# Substitutions in an antibody Fv directed at a Nocardia DUF397 protein

The starting design is an antibody Fv that lies across two neighbouring patches of a DUF397 domain-containing protein from Nocardia. Every structure described here, and every gain, loss or lack of effect, is estimated by computation and has not been measured.

Target sequence: MIAPPLVWRTSSYSGNTGGNCVEVASDGAHVFIRDSKYRREPSNDPSAEPVITLTPDQWDNFVKVALNRSKGPTEPAIEIDPAAHVELRAAGGPTLRFTPQEWEAFTAGATGGEFDSEILAA

Starting design: VH: DVKLVESGGGLVKLGGSLKLSCAASGFDFSDSVLSWVRQTPEKRLELVATIYDDASNTYHPDTMKGRFTISRDNAKNTLYLQMSSLKSEDTALYYCARTDIKEGLALAYWGQGTTLTVSS VL: DVVMTQTPLSLPVSLGDPASISCRSSQSVVSIYGIKLLHWYLQKPGQSPKLLIYKDSERASGVPDKFSGSGSGTDFTLKISRVEAEDQGVYFCSQNFRRLVTFGGGTKLEIK

Predicted complex (target, then binder):
Amino acid sequence: MIAPPLVWRTSSYSGNTGGNCVEVASDGAHVFIRDSKYRREPSNDPSAEPVITLTPDQWDNFVKVALNRSKGPTEPAIEIDPAAHVELRAAGGPTLRFTPQEWEAFTAGATGGEFDSEILAA
Amino acid sequence: DVKLVESGGGLVKLGGSLKLSCAASGFDFSDSVLSWVRQTPEKRLELVATIYDDASNTYHPDTMKGRFTISRDNAKNTLYLQMSSLKSEDTALYYCARTDIKEGLALAYWGQGTTLTVSS
Amino acid sequence: DVVMTQTPLSLPVSLGDPASISCRSSQSVVSIYGIKLLHWYLQKPGQSPKLLIYKDSERASGVPDKFSGSGSGTDFTLKISRVEAEDQGVYFCSQNFRRLVTFGGGTKLEIK
């Protein structure tokens, strides 16, 4: 049996960031984060697309910190530049970079329950 | 100043159709999440539909699916509600409302409403 | 559907007295991240609803601190420390978990 492809979800609030958004998927064992901007650049190699892979516990902590519901270190690390951008730095892995608007759309979706484990598993 | 003005309400017979409009100003309409909420004669509030800034992204509660269609025209800064197969329980005051993502995704701005009366 | 039940339905109160309104949901309106997706609206006579409190306890812009919200899980309370004539109207609680918005039946606050 071939495993089903991942279903990538975006925030309902991402519609006006020019299609540029945080994308999230889960296979039940891990949660995956990628950047839609990678695939919009035609010279990028699809087989080299950066994907951050998290355990469910890492994901829960990451979202709680992203929503200001907890403090402390996360995987990926969240670095917020007051001037513009949010970087997600995976330990030993890729770094993803988002504008404040792209990040706000993600946190709005997360606030409303759009990225709860129950939704991602469906 | 955020302003939402509903129009198009009136008296409609059972099974009829009507299209409501909401003219918006004072904010970036194309970057907005908007809803129709109705208030019944018993004063109960019910979500009718939500449309996101991606106009193909809409939400209708199960009780509203199939009879009501929310849409937007960003060039005219106007939100619409197309209603069909109207029933007596659709008699209500229909509000246009705007979501505020910084205030818990709550409906922070409301118009004055337009009244739909469905008669037998 | 998440059913929101408010009590009391009618709340007569003397000028200057405190008031308390209860809202109970049929299931938790608290996200797995601890965000309380419970809001309060006031509809004054002849007016549209106005956001009063969001996320259980946060006052909307321009709302005086005599209004306070608290609660957890399924049980939430709005308190008004000193009721004035301009506080009259119908108070609604609301939840908006996962895009489904539902409202309580309302509590009509009147000066007796």

Numbering runs sequentially along each chain, without an antibody numbering scheme. Antibody residues are marked heavy-chain or light-chain, and unmarked residues belong to the target.

At one patch, heavy-chain V33, Y52, I101 and L105 surround the target loop residue Y13, and the last two also reach a nearby helix at A108. At the other, light-chain Y33 lies against V63, K64 and L67 and hydrogen-bonds to W59, while light-chain I35 and L37 cover T111. Light-chain R98 makes a backbone hydrogen bond with G112 and salt bridges with D116 and E118.

1. Heavy-chain V33→M / light-chain G34→S ranks far worse than the starting design, which remains the running best. Methionine still meets Y13, and serine keeps the backbone hydrogen bond to R69. Light-chain R99 gains a bond to S12, while light-chain I32 leaves D116. These modest shifts do not explain so large a penalty, though either position may lack room for a bigger side chain.

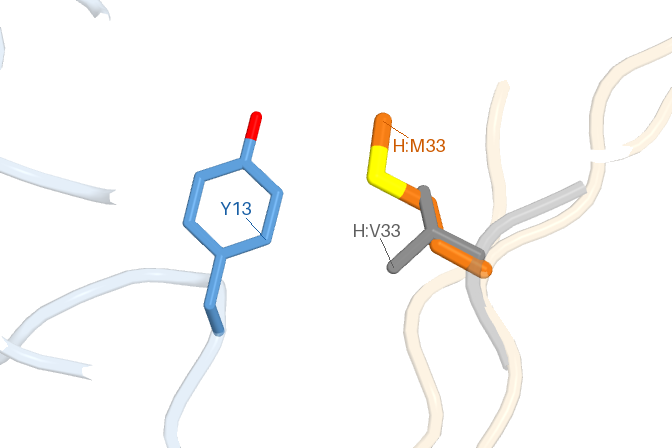
Heavy-chain V33→M beside Y13, with the old side chain gray, the new one orange and the target blue. The close-ups each come from a single predicted structure, whose polar contacts are dashed; some don't hold up in repeat predictions, and the text doesn't count them.

2. Heavy-chain D53→P / light-chain S31→N is expected to enhance affinity and becomes the running best. Proline touches S14 and G15, where aspartate touched only G15. The serine had no lasting contact, but asparagine hydrogen-bonds to the backbone of T111, plausibly because its amide reaches farther. Heavy-chain N57 also gains a bond to S12, and light-chain L37 loses contact with G112. Either substitution could account for the gain.

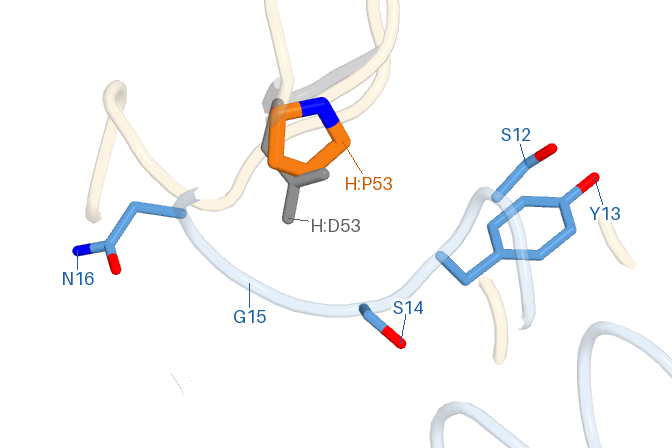
Heavy-chain D53→P beside the target loop from S12 to N16.

3. With light-chain Y33→L / light-chain R99→E, the design ranks far worse than the running best. The tyrosine lay against V63, K64 and L67, whereas the arginine only grazed S12 and E114. The variant cannot be placed reliably on the target, so its contacts are unknown. Leucine may cover the helix less well than a ring, or glutamate may be repelled by E114.

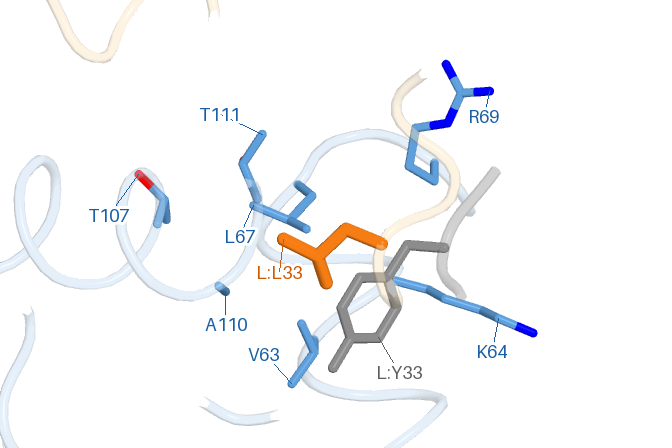
Light-chain Y33→L, overlaid on the earlier pose, near V63, K64, L67 and R69.

4. Light-chain Y33→F / light-chain D56→V ranks better, and both substitutions are carried forward. Phenylalanine keeps the packing against V63, K64 and L67, although the backbone bond to R69 goes. This largely nonpolar surface appears to need no hydroxyl on the ring. Light-chain N31 and I32 gain hydrogen bonds to A110 and D116, respectively, while light-chain I35 loses L67 and T111. Light-chain position 56 stays clear of the target, but an indirect contribution cannot be excluded.

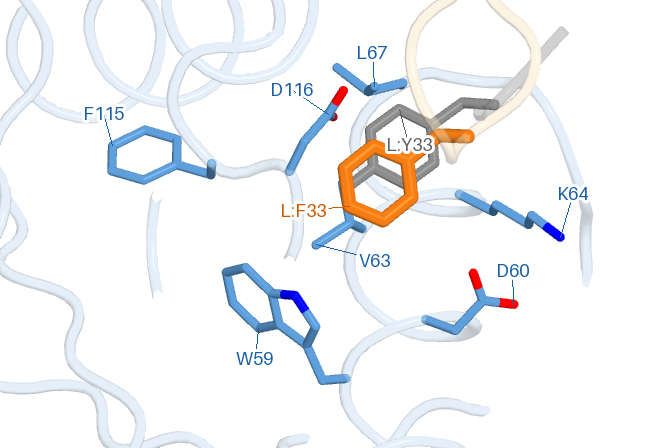
Light-chain Y33→F among W59, V63, K64 and L67.

5. The single substitution light-chain I32→D is expected to enhance affinity, giving a new running best. Isoleucine rested against D116 and S117 and made a backbone hydrogen bond to D116. Aspartate retains the D116 contacts and bonds to both the backbone and the side chain of S117, while light-chain F33 now reaches W59. The new interactions apparently outweigh the cost of placing a negative charge near D116.

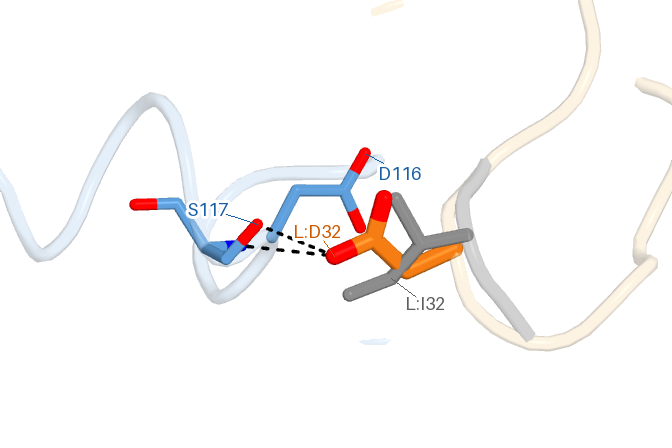
Light-chain I32→D next to D116 and S117.

6. Heavy-chain D31→T / light-chain R98→N is expected to reduce affinity sharply. In the running best, the aspartate bonds to N16, and the arginine engages G112, G113, D116, E118 and I119. No dependable binding arrangement emerges for the variant. Short, neutral asparagine cannot reproduce the salt bridges, which is a likely cause, although the heavy-chain substitution may contribute.

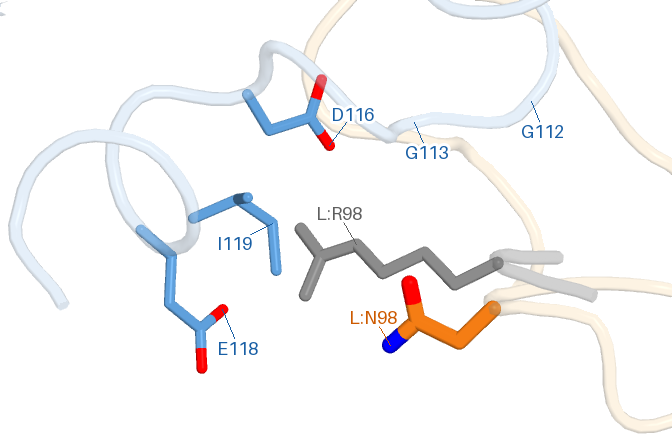
Light-chain R98→N, overlaid on the earlier pose, near G112, G113, D116, E118 and I119.

7. Light-chain N31→Q / light-chain R98→M ranks far worse. The antibody adopts a different pose, with glutamine against N68 and methionine against L67. Gone are the asparagine's bonds to the A110 and T111 backbone and the arginine's salt bridges. Methionine has much of arginine's length but no charge, and the shift suggests that these polar contacts help hold the light chain in register.

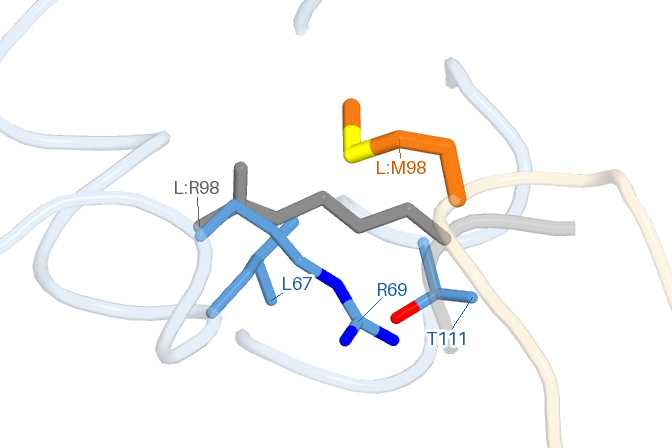
Light-chain R98→M near L67, R69 and T111, with the earlier antibody overlaid on the variant's pose.

8. Heavy-chain P53→F / light-chain I35→D leaves predicted affinity about the same, so the running best stands. Phenylalanine keeps proline's contact with Y13 and adds G15. Aspartate gives up isoleucine's packing against L67 and T111 but forms a salt bridge with R69. Both positions may be tolerant, or a gain at one may offset a loss at the other.

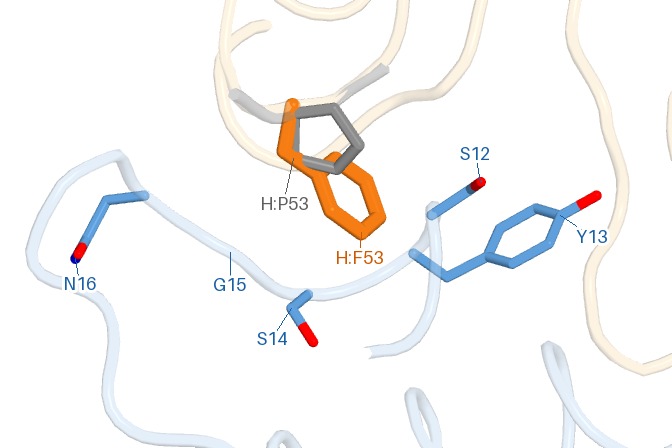
Heavy-chain P53→F alongside Y13, S14 and G15.

9. For light-chain N31→K / light-chain D32→H, the ranking is worse. Lysine finds no stable partner in place of the A110 and T111 backbone. Histidine bonds to D116 and lies along T111, G112 and G113, but the S117 bonds disappear. Light-chain R98 also loses its hydrogen bonds to G112 and G113. A new salt bridge from heavy-chain K102 to E104 seems insufficient to repay these losses.

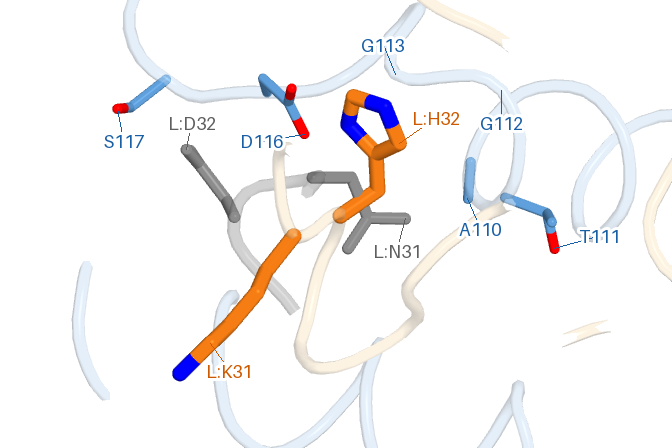
Light-chain N31→K / light-chain D32→H with A110 to G113, D116 and S117.

10. On its own, heavy-chain P53→S ranks level with the running best and is not adopted. Proline rested against Y13, whereas serine only brushes Y13, S14 and G15. Neither proline's rigidity nor its packing therefore seems essential. The gain in variant 2 may have come from removing the aspartate or from introducing light-chain N31.

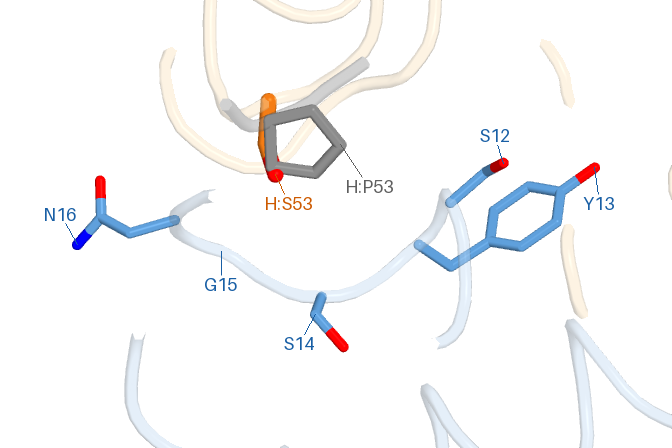
Heavy-chain P53→S by the target loop spanning S12 to N16.

11. Heavy-chain Y52→M / light-chain L37→T is expected to reduce affinity greatly. The tyrosine covered S12 and Y13, and the leucine covered T111 and G112, so both patches are altered at once. The variant has no trustworthy pose to inspect. Flexible methionine may replace a flat ring poorly, and threonine offers less nonpolar surface than leucine, but their effects cannot be separated.

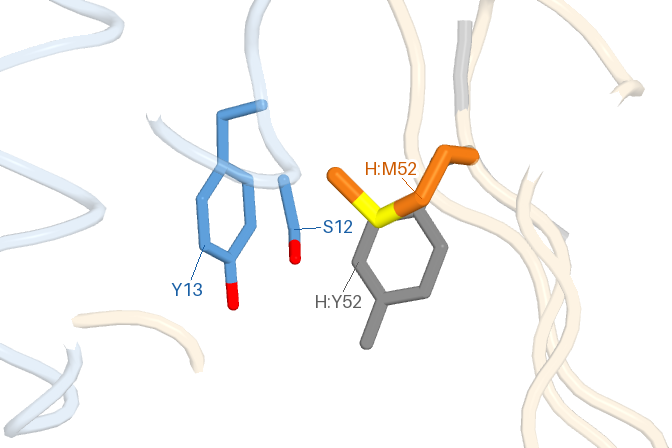
Heavy-chain Y52→M, overlaid on the earlier pose, beside S12 and Y13.

12. The pair light-chain I35→K / light-chain R98→G ranks far worse. Its position on the target is uncertain, leaving only the old contacts as a guide. Glycine removes the whole side chain that paired with D116 and E118. Lysine brings a positive charge to a site where isoleucine touched L67, R69 and T111, and repulsion from R69 could add to the damage.

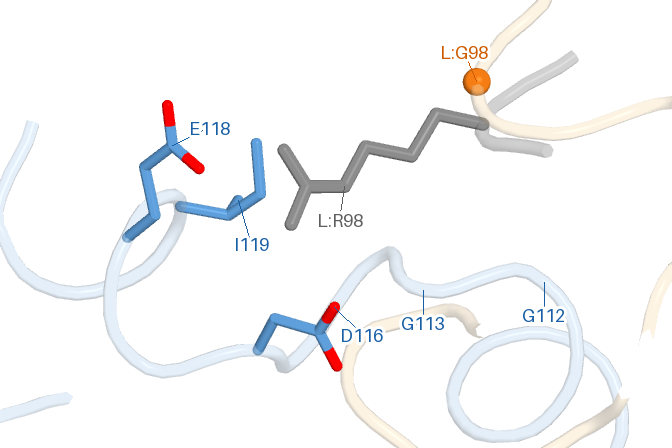
Light-chain R98→G, overlaid on the earlier pose, with G112, G113, D116, E118 and I119.

13. Heavy-chain D31→E / light-chain V101→T is expected to leave affinity essentially unchanged, and neither substitution is kept. Glutamate loses the aspartate's hydrogen bond to N16 and merely skims G15. Light-chain position 101 makes no sustained target contact with either residue. This bond to N16 thus appears dispensable, which points toward the arginine replacement as the main problem in variant 6.

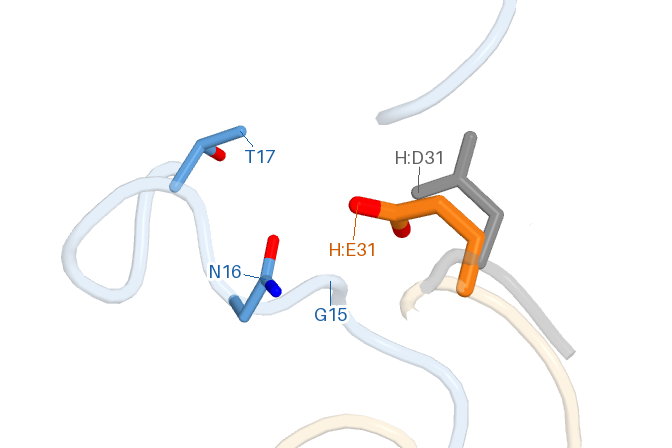
Heavy-chain D31→E near G15, N16 and T17.

14. Light-chain D32→Y / light-chain R98→K is expected to reduce affinity by a wide margin. Tyrosine stays against D116 but forfeits the S117 bonds. Lysine preserves the backbone bond with G112 and packing against G113, yet loses both salt bridges and the I119 contact. Positive charge alone may not replace arginine's longer reach and broad guanidinium group, although the tyrosine could share the blame.

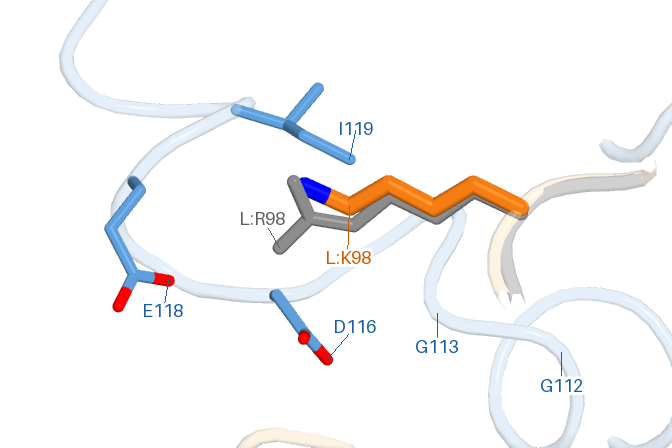
Light-chain R98→K beside G112, G113, D116, E118 and I119.

15. Light-chain N31→S / light-chain D32→S ranks worse than the running best. The first serine makes only glancing contacts and loses the bonds to A110 and T111. The second holds on to D116 but no longer bonds to S117. Serine is polar but probably too short for these partners, and relieving the like-charge pairing with D116 does not compensate.

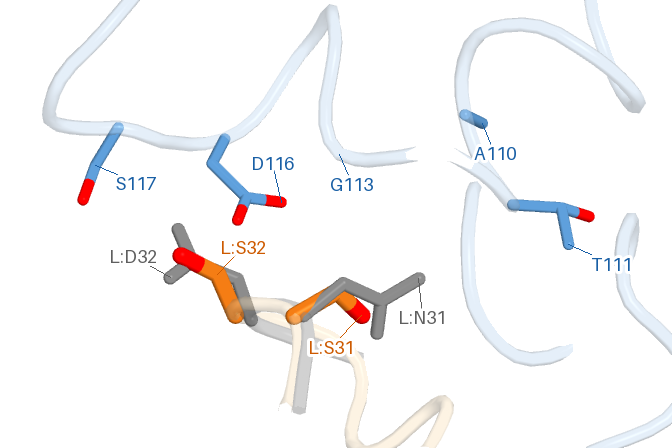
Light-chain N31→S / light-chain D32→S near A110, T111, D116 and S117.

16. Combining heavy-chain Y52→S / light-chain I35→Y gives a variant that ranks far worse. Serine scarcely reaches S12 and S14, where the ring had packed against S12 and Y13. The new light-chain tyrosine retains isoleucine's contacts with L67, R69 and T111 and adds a bond to the L67 backbone. Loss of the heavy-chain ring is therefore the likelier cause, in keeping with variant 11, though neither variant isolates it.

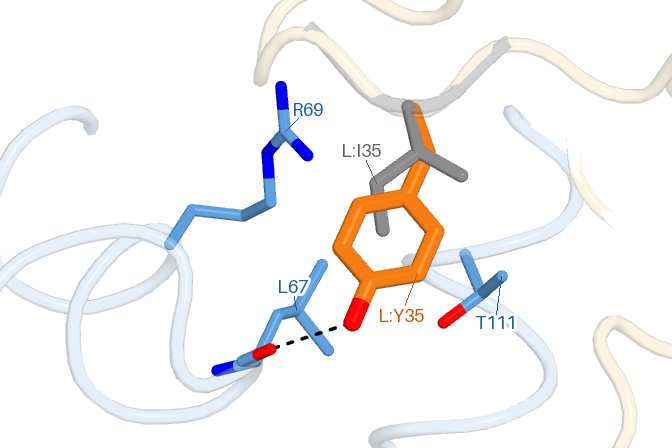
Light-chain I35→Y among L67, R69 and T111.

The best design overall is variant 5, which ranks far better than the starting design and has a confidently predicted interface. It carries heavy-chain D53→P together with light-chain S31→N / I32→D / Y33→F / D56→V.

Final design: VH: DVKLVESGGGLVKLGGSLKLSCAASGFDFSDSVLSWVRQTPEKRLELVATIYPDASNTYHPDTMKGRFTISRDNAKNTLYLQMSSLKSEDTALYYCARTDIKEGLALAYWGQGTTLTVSS VL: DVVMTQTPLSLPVSLGDPASISCRSSQSVVNDFGIKLLHWYLQKPGQSPKLLIYKVSERASGVPDKFSGSGSGTDFTLKISRVEAEDQGVYFCSQNFRRLVTFGGGTKLEIK

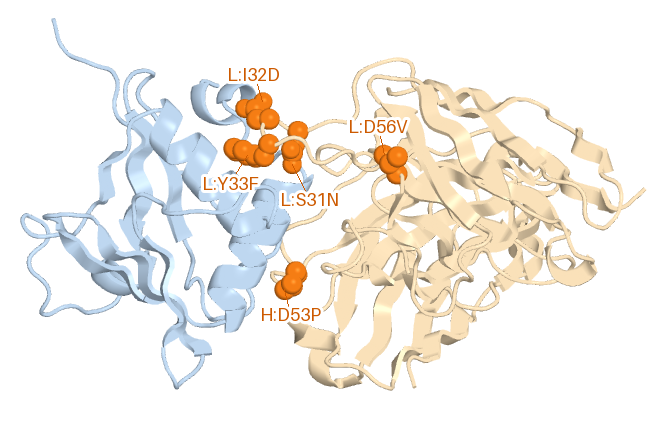
The final complex, with the target pale blue, the antibody pale orange and side chains that differ from the start as orange spheres.

For this target, the predictions favor precise polar contacts along A110 to E118, flanked by nonpolar packing. They favor asparagine at light-chain 31 for the A110 and T111 backbone, aspartate at light-chain 32 for S117, and arginine at light-chain 98 for D116 and E118. The aspartate is the only gain isolated by a single substitution, but every variant lacking the arginine ranks far worse. Aromatic rings are preferred at light-chain 33, against W59, V63, K64 and L67, and at heavy-chain 52, where tyrosine joins aliphatic neighbours around Y13.

Heavy-chain positions 31 and 53 appear more forgiving, as may light-chain 35. Within the limits of paired substitutions, the predictions argue against replacing light-chain R98, even with lysine, removing either aromatic ring, or making light-chain N31 and D32 shorter or bulkier. Enlarging heavy-chain V33 and light-chain G34 together is also disfavored.